Designing a nanobody against a Bacteroidota ABC transporter ATPase

The site on this ABC transporter ATPase from Bacteroidota posed a problem of mixed chemistry. Aromatic rings and prolines, which suit greasy partners, lay among carboxylates, amides and backbone groups, which need hydrogen bonds when water is displaced. A binder had to accommodate both. No binding was measured, and every structure and outcome here came from computation.

The target sequence was: MYVAFENISPSARVWVYQTERLLSSDETAFVGQYLQQQIEQWAAHGAPLLGAFQIIQNRFIIVAADEQQNAASGCSIDASGRWFKELGQHLNISFFDRSIAYFKGDTIETVEMLKIRGLVTSGEITPETPIVNTLVATVAEFQEKWTLPAGESWMARYFKQLV

The starting nanobody was: QVQLVETGGGLVQAGGSLRLSCAASGRPIFVFTTAWFRQAPGTEREFVALIDVDGNIKYADSVKGRFVISRDNDKNMAYLQMNSLKSEDTAIYYCGAVNFIFTSGSAAASNILYWGQGTQVTVSS

Folding the sequences together gives this model.
Amino acid sequence: MYVAFENISPSARVWVYQTERLLSSDETAFVGQYLQQQIEQWAAHGAPLLGAFQIIQNRFIIVAADEQQNAASGCSIDASGRWFKELGQHLNISFFDRSIAYFKGDTIETVEMLKIRGLVTSGEITPETPIVNTLVATVAEFQEKWTLPAGESWMARYFKQLV
Amino acid sequence: QVQLVETGGGLVQAGGSLRLSCAASGRPIFVFTTAWFRQAPGTEREFVALIDVDGNIKYADSVKGRFVISRDNDKNMAYLQMNSLKSEDTAIYYCGAVNFIFTSGSAAASNILYWGQGTQVTVSS
């Protein structure tokens, strides 16, 4: 069952999909319509799941499910993964990009994990650089920790000196 | 830690204009949805306007066409330009921030993570 994202429980589980390129306005609208239809039919163990989504900056899709009524376990993850595989085939885009997203000024840039140290060395990423935290697992975490300064995230190790 | 500080409130005559400012610190303002709320004595905080992380703007019906929300990412500021003020606009105005997009065309105060201290706007007839 679909609900507006602002009305789902803060304890609801989330997972994040990231596109390899920006979605156009038409593509964003199509994705939104498709996801609403899929979430309306969403169920676990034969019972409906309460679900929501957000599309942020034409690149990130946050899907949420309320586990208080039903376990939104591996079956729920598998279902949403199939939606994005189907969407990706239709739109000719991957929704499973694993690049790290960071802010360069007020715009988002991405980088492969293996290349992060180069950007730290060059000063393009500093401890104050906001990064997108795609590891958020609940609506509450998304609300509080969607972006973090790189120095206050899992990237902190790139800025520490050996004791 | 995010801090929001409102300024620009004051006394203004009906039909006049006033510009409110919200200074953000601790995080860049462009990573949040920024919203303005207001509260008159004996009422709950009421949604006024928002600008989301994608730059989409929404207004409460009572202020649409009279108020303009904006933000300046370089100055880490959000603004509320209030024109054609009416006595019913008298309230404490609050700046708020949150990480998500509101799909309903308004926001509830309970969804706001960070609040400013508020600034008084008084419209005399």

Residues are numbered sequentially along each chain, not by an antibody scheme. Every swap was in the nanobody, and each mutant was built on and compared with the best so far, called the working design.

The first mutant was D54Y+F100L. In CDR2, D54 had hydrogen-bonded to the backbone of target Q57, while F100 in CDR3 lay against target F5, E6, F142 and Q143. If tested, this mutant would be expected to fall behind the starting design. Y54 reached more backbone, at target I55 and N58, but L100 lost F142 and Q143. Losing the ring may have outweighed the new bonds, though either swap could have been responsible.

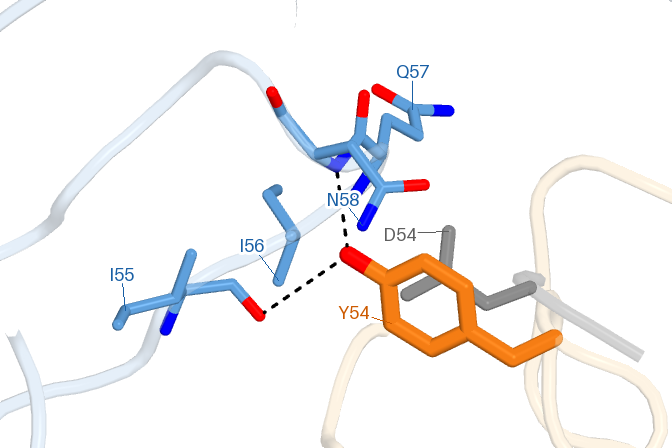
D54Y beside target I55, I56, Q57 and N58, with the old side chain gray, the new one orange and target residues blue. Here and below, any dashes link polar atoms that lie close in one sampled model; the text follows the consensus of the predictions, so the two can differ.

F30Y altered a CDR1 ring that rested on target F103, G105 and D106. It looked like an improvement in the prediction and became the working design. Tyrosine kept those contacts and added a hydrogen bond to the G105 backbone. Its hydroxyl probably satisfied the polar edge of this patch while the ring still covered the greasy part.

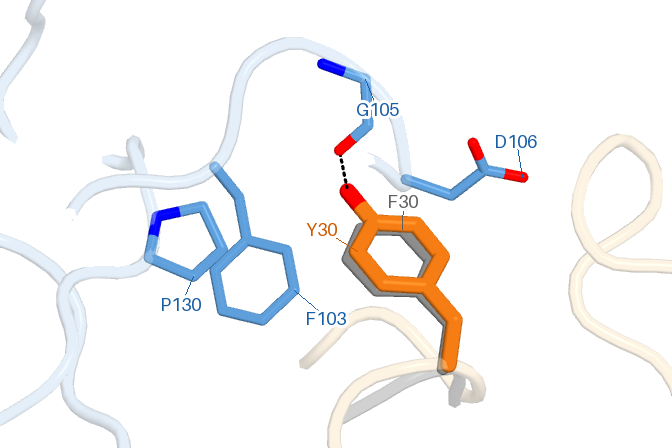
F30Y beside target F103, G105, D106 and P130.

Y30H replaced that tyrosine, with its ring contacts and its bond to target G105. The swap was predicted to make the nanobody bind far worse. Histidine still bonded to G105 and touched target F103, but no longer lay against G105 and D106. The hydrogen bond alone was evidently insufficient, and the larger ring seemed to matter.

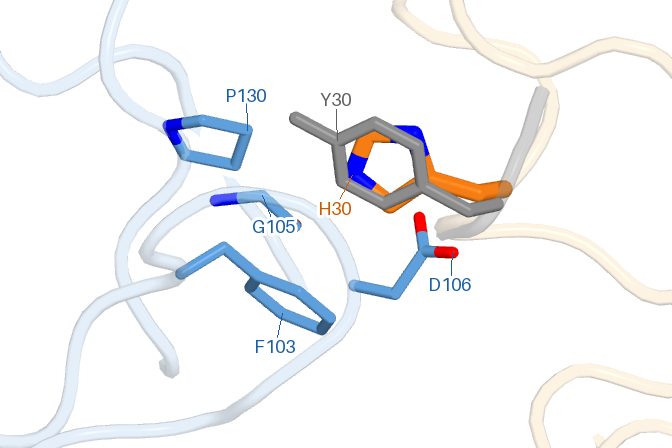
Y30H beside target F103, G105, D106 and P130.

S104N+L113N changed CDR3, where S104 had hydrogen-bonded to target E6 through backbone and side chain, and L113 had leaned on target E144. Predicted affinity went down. N104 touched E6 without bonding, and N113 shifted to target Q143. Elsewhere, nanobody R27 lost a bond to target T147. Serine may have fitted the glutamate better, but the swaps were not separated.

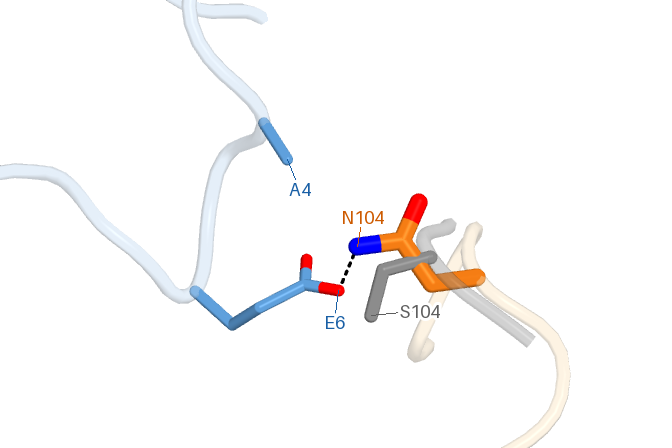
S104N beside target A4 and E6.

R27A+D54G removed a CDR1 arginine that bonded to target T147 and touched P149, along with the aspartate that bonded to target Q57. This mutant would be expected to trail the working design. Neither small replacement held a lasting contact, and nanobody V31 slipped off target P130 and T147. Stripping away polar anchors was the likely cost.

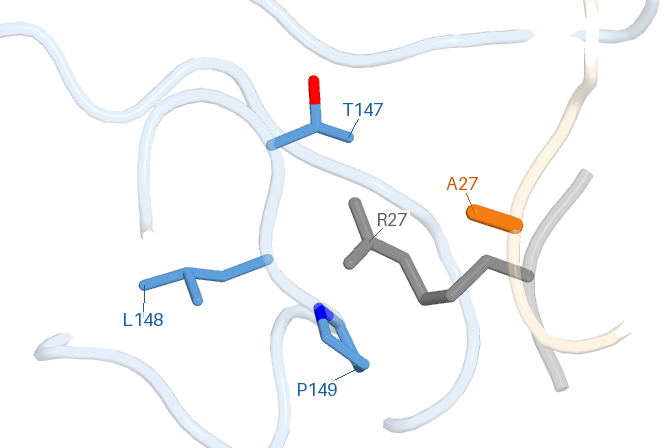
R27A beside target T147, L148 and P149.

In V31L+S110K, the CDR1 valine had sat against target F103, P130 and T147, while the CDR3 serine had no stable partner. The modelled pair looked like a step forward and joined the working design. L31 kept the same neighbours, and K110 only grazed target E6 and N7. Leucine may have filled its patch better, or lysine may have benefited from the nearby negative charge.

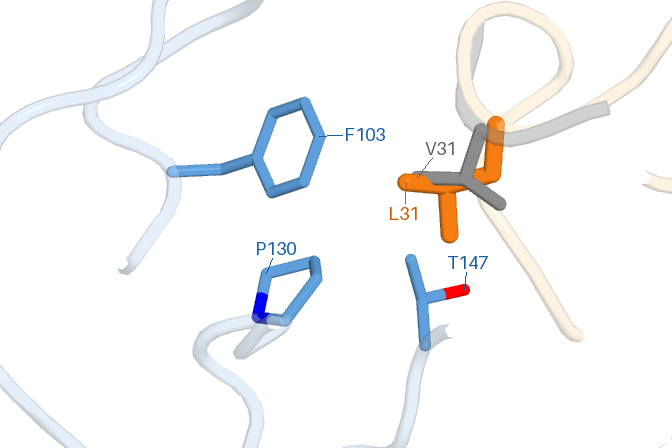
V31L beside target F103, P130 and T147.

L31Y+F102Y put tyrosines in place of that leucine, on target F103, P130 and T147, and a CDR3 phenylalanine touching target E6. The mutant was predicted to bind far worse. It could not be placed reliably on the target, so no new contacts could be read. Crowding at either position was possible but unproven.

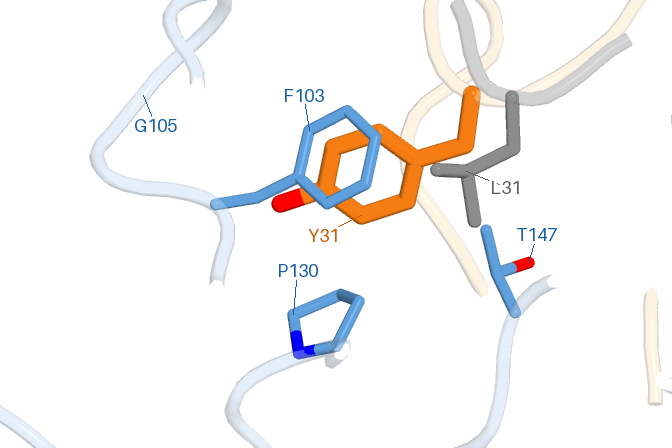
L31Y beside target F103, G105, P130 and T147.

V98T+T103S changed a CDR3 valine with no lasting target contact and a threonine that hydrogen-bonded to target E6. Predicted affinity rose, and both swaps were carried forward. T98 remained out of contact, and S103 gave up the bonds, merely brushing target Y2, A4 and E6. Nanobody N99 gained contact with target F142 and W146, so the loop may have settled differently. The swapped residues' own contacts did not explain the gain.

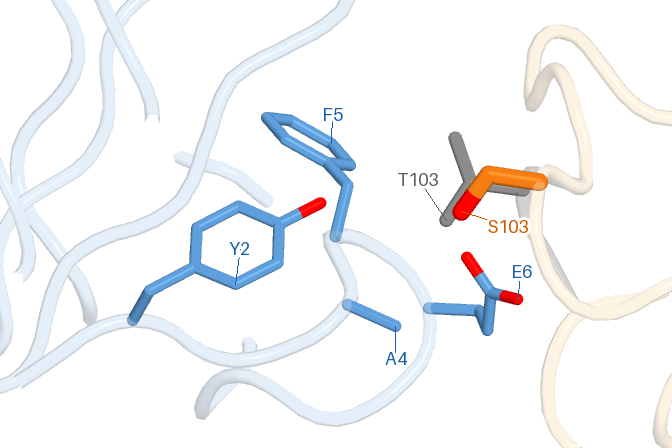
T103S beside target Y2, A4, F5 and E6.

Y30E exchanged the ring lying on target F103, G105 and D106 for a carboxylate. In a test, it would be expected to finish far behind the working design. E30 scarcely reached G105, nanobody L31 lost target T147, and framework N73 lost its bond to target D106. As with histidine, ring coverage was probably missed, and repulsion from D106 may have added to the damage.

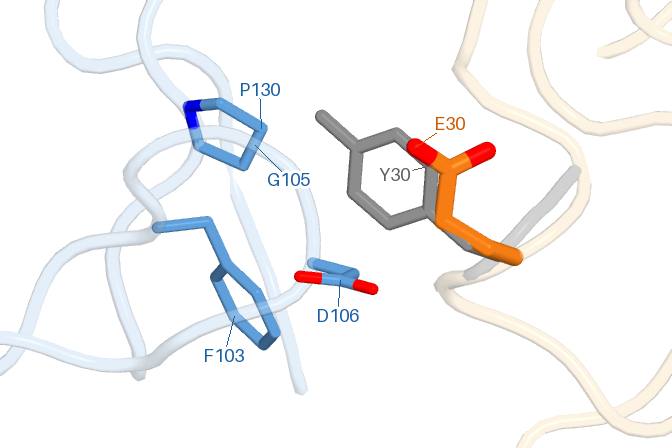
Y30E beside target F103, G105, D106 and P130.

D54K+F102Y changed the aspartate bonded to target Q57 and the ring beside target E6. The prediction looked like a large step backward. K54 touched Q57 without the backbone bond, while Y102 still touched E6. The lost bond offered one explanation, but F102Y had now appeared in two severe losses and was also suspect.

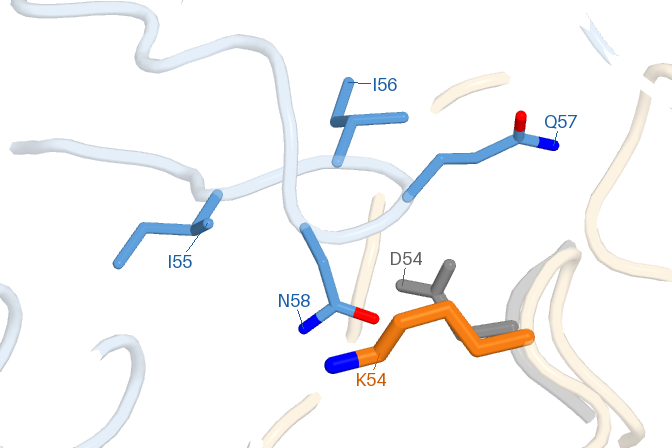
D54K beside target I55, I56, Q57 and N58.

T34I+A108N involved CDR1 and CDR3 residues that had no steady hold on the target. The mutant was predicted to bind about as well as the working design, which was retained. Neither replacement found a partner, probably explaining the indifference.

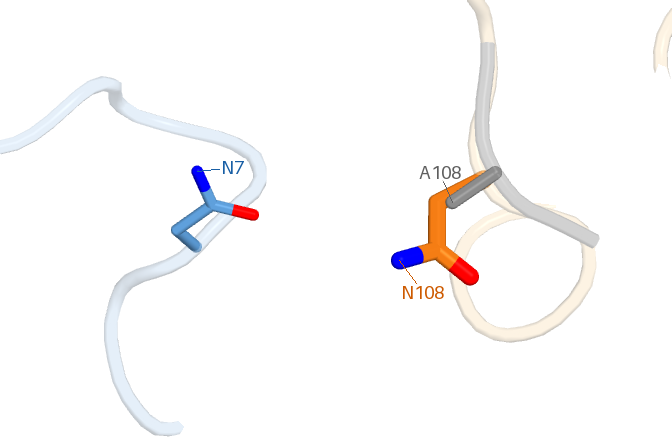
A108N beside target N7.

V53I+L113F enlarged a CDR2 valine touching target Q57 and the leucine on target E144. Computed affinity fell. I53 moved to target I56 and F113 stayed on E144, while nanobody N111 lost its backbone bond to target Q143. The added bulk may have displaced neighbouring contacts.

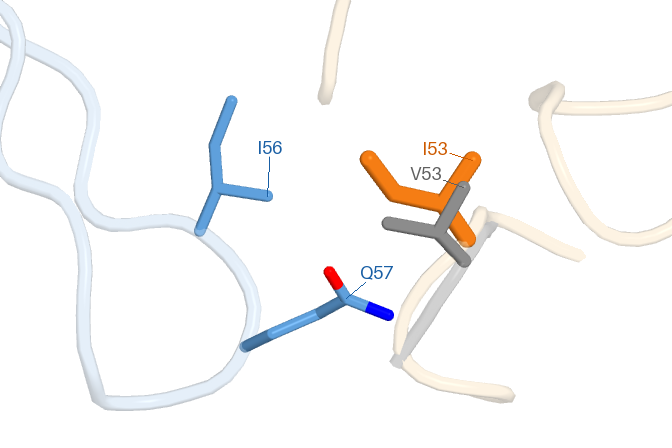
V53I beside target I56 and Q57.

R27L+F100L replaced the arginine bonded to target T147 and the ring on target F5, E6, F142 and Q143. This mutant would be expected to land far below the working design. L27 traded its bonds for contact with target P130, L148 and P149, L100 lost E6, and nanobody Y30 left target F103. The new greasy contacts apparently could not repay these losses.

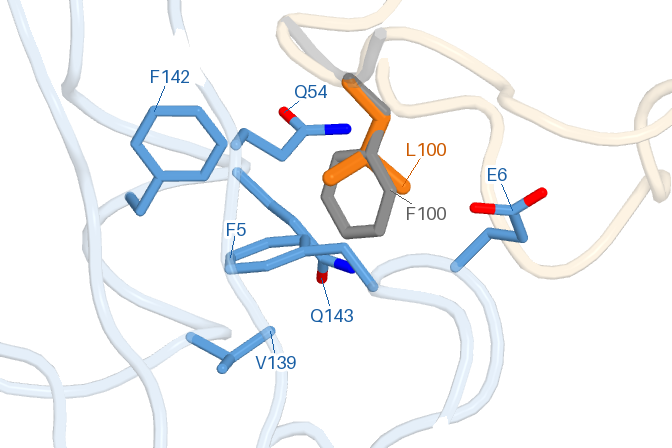
F100L beside target F5, E6, Q54, V139, F142 and Q143.

F100Y+N111D changed the ring on target F5, E6, F142 and Q143, plus a CDR3 asparagine bonded to E6 and Q143. The modelled result looked like a setback. Y100 kept the ring's contacts, but D111 lost its bonds and hardly met E6, and nanobody S104 lost its backbone bond to E6. An acid beside that glutamate was a plausible cause, although the added hydroxyl could not be cleared.

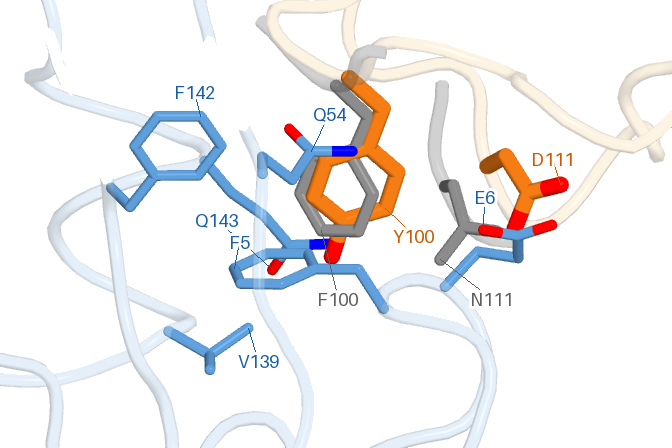
F100Y+N111D, with target F5, E6, Q54, V139, F142 and Q143.

D54N+S104P altered the residues hydrogen-bonded to target Q57 and E6, respectively. The pair was predicted to weaken binding. N54 kept the Q57 bond and added one to the backbone of target I55, whereas P104 lost steady contact. Proline has neither a backbone NH nor a hydroxyl to offer E6, making it the likelier, though unconfirmed, culprit.

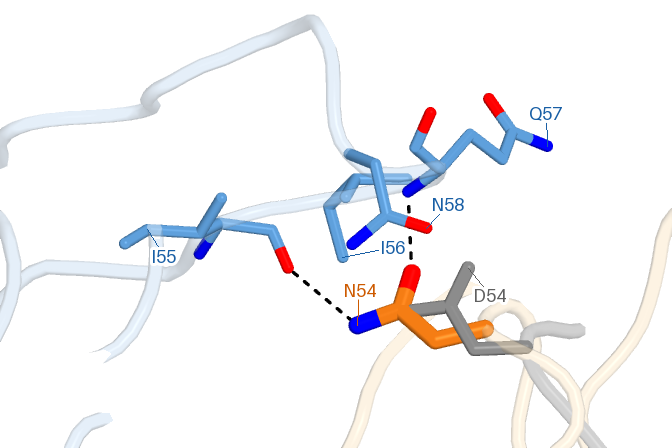
D54N beside target I55, I56, Q57 and N58.

R27S shortened the arginine that bonded to the backbone and side chain of target T147. Predicted affinity dropped sharply. Serine made no lasting contact. Taken with the alanine and leucine mutants, this suggested that the position needed both reach and hydrogen-bond donors.

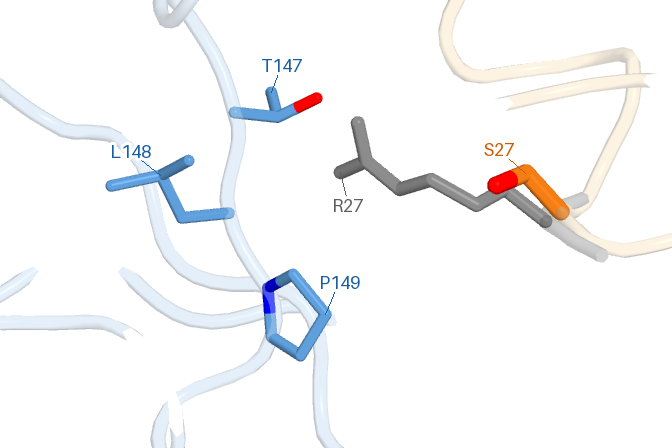
R27S beside target T147, L148 and P149.

The best design overall carried F30Y+V31L+V98T+T103S+S110K. It was predicted to bind far better than the start, with a confidently modelled interface.

Its sequence was: QVQLVETGGGLVQAGGSLRLSCAASGRPIYLFTTAWFRQAPGTEREFVALIDVDGNIKYADSVKGRFVISRDNDKNMAYLQMNSLKSEDTAIYYCGATNFIFSSGSAAAKNILYWGQGTQVTVSS

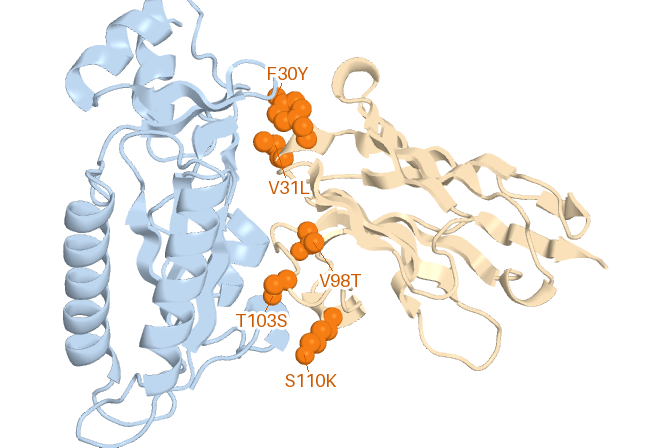
The final complex, with the target pale blue, the nanobody pale orange and side chains that differ from the start as orange spheres.

The predictions most clearly favored two features of CDR1, each supported by single swaps: a long hydrogen-bond donor, R27, reaching target T147, and a hydroxyl-bearing ring, Y30, covering target F103 and bonding to G105. On evidence from paired swaps, they also favored an aliphatic L31 on target F103, P130 and T147, and D54 at the target Q57 backbone. In CDR3 they favored aromatic F100 against target F5 and F142, with small or neutral polar residues, S104 and N111, bonding to target E6.

The predictions argued against shortening nanobody position 27 and against histidine or an acid at 30. More tentatively, they disfavored leucine at 100, tyrosine at 31 or 102, proline or asparagine at 104, an acid at 111, and extra bulk at 53 and 113. Added contacts did not guarantee a predicted gain when existing anchors were lost.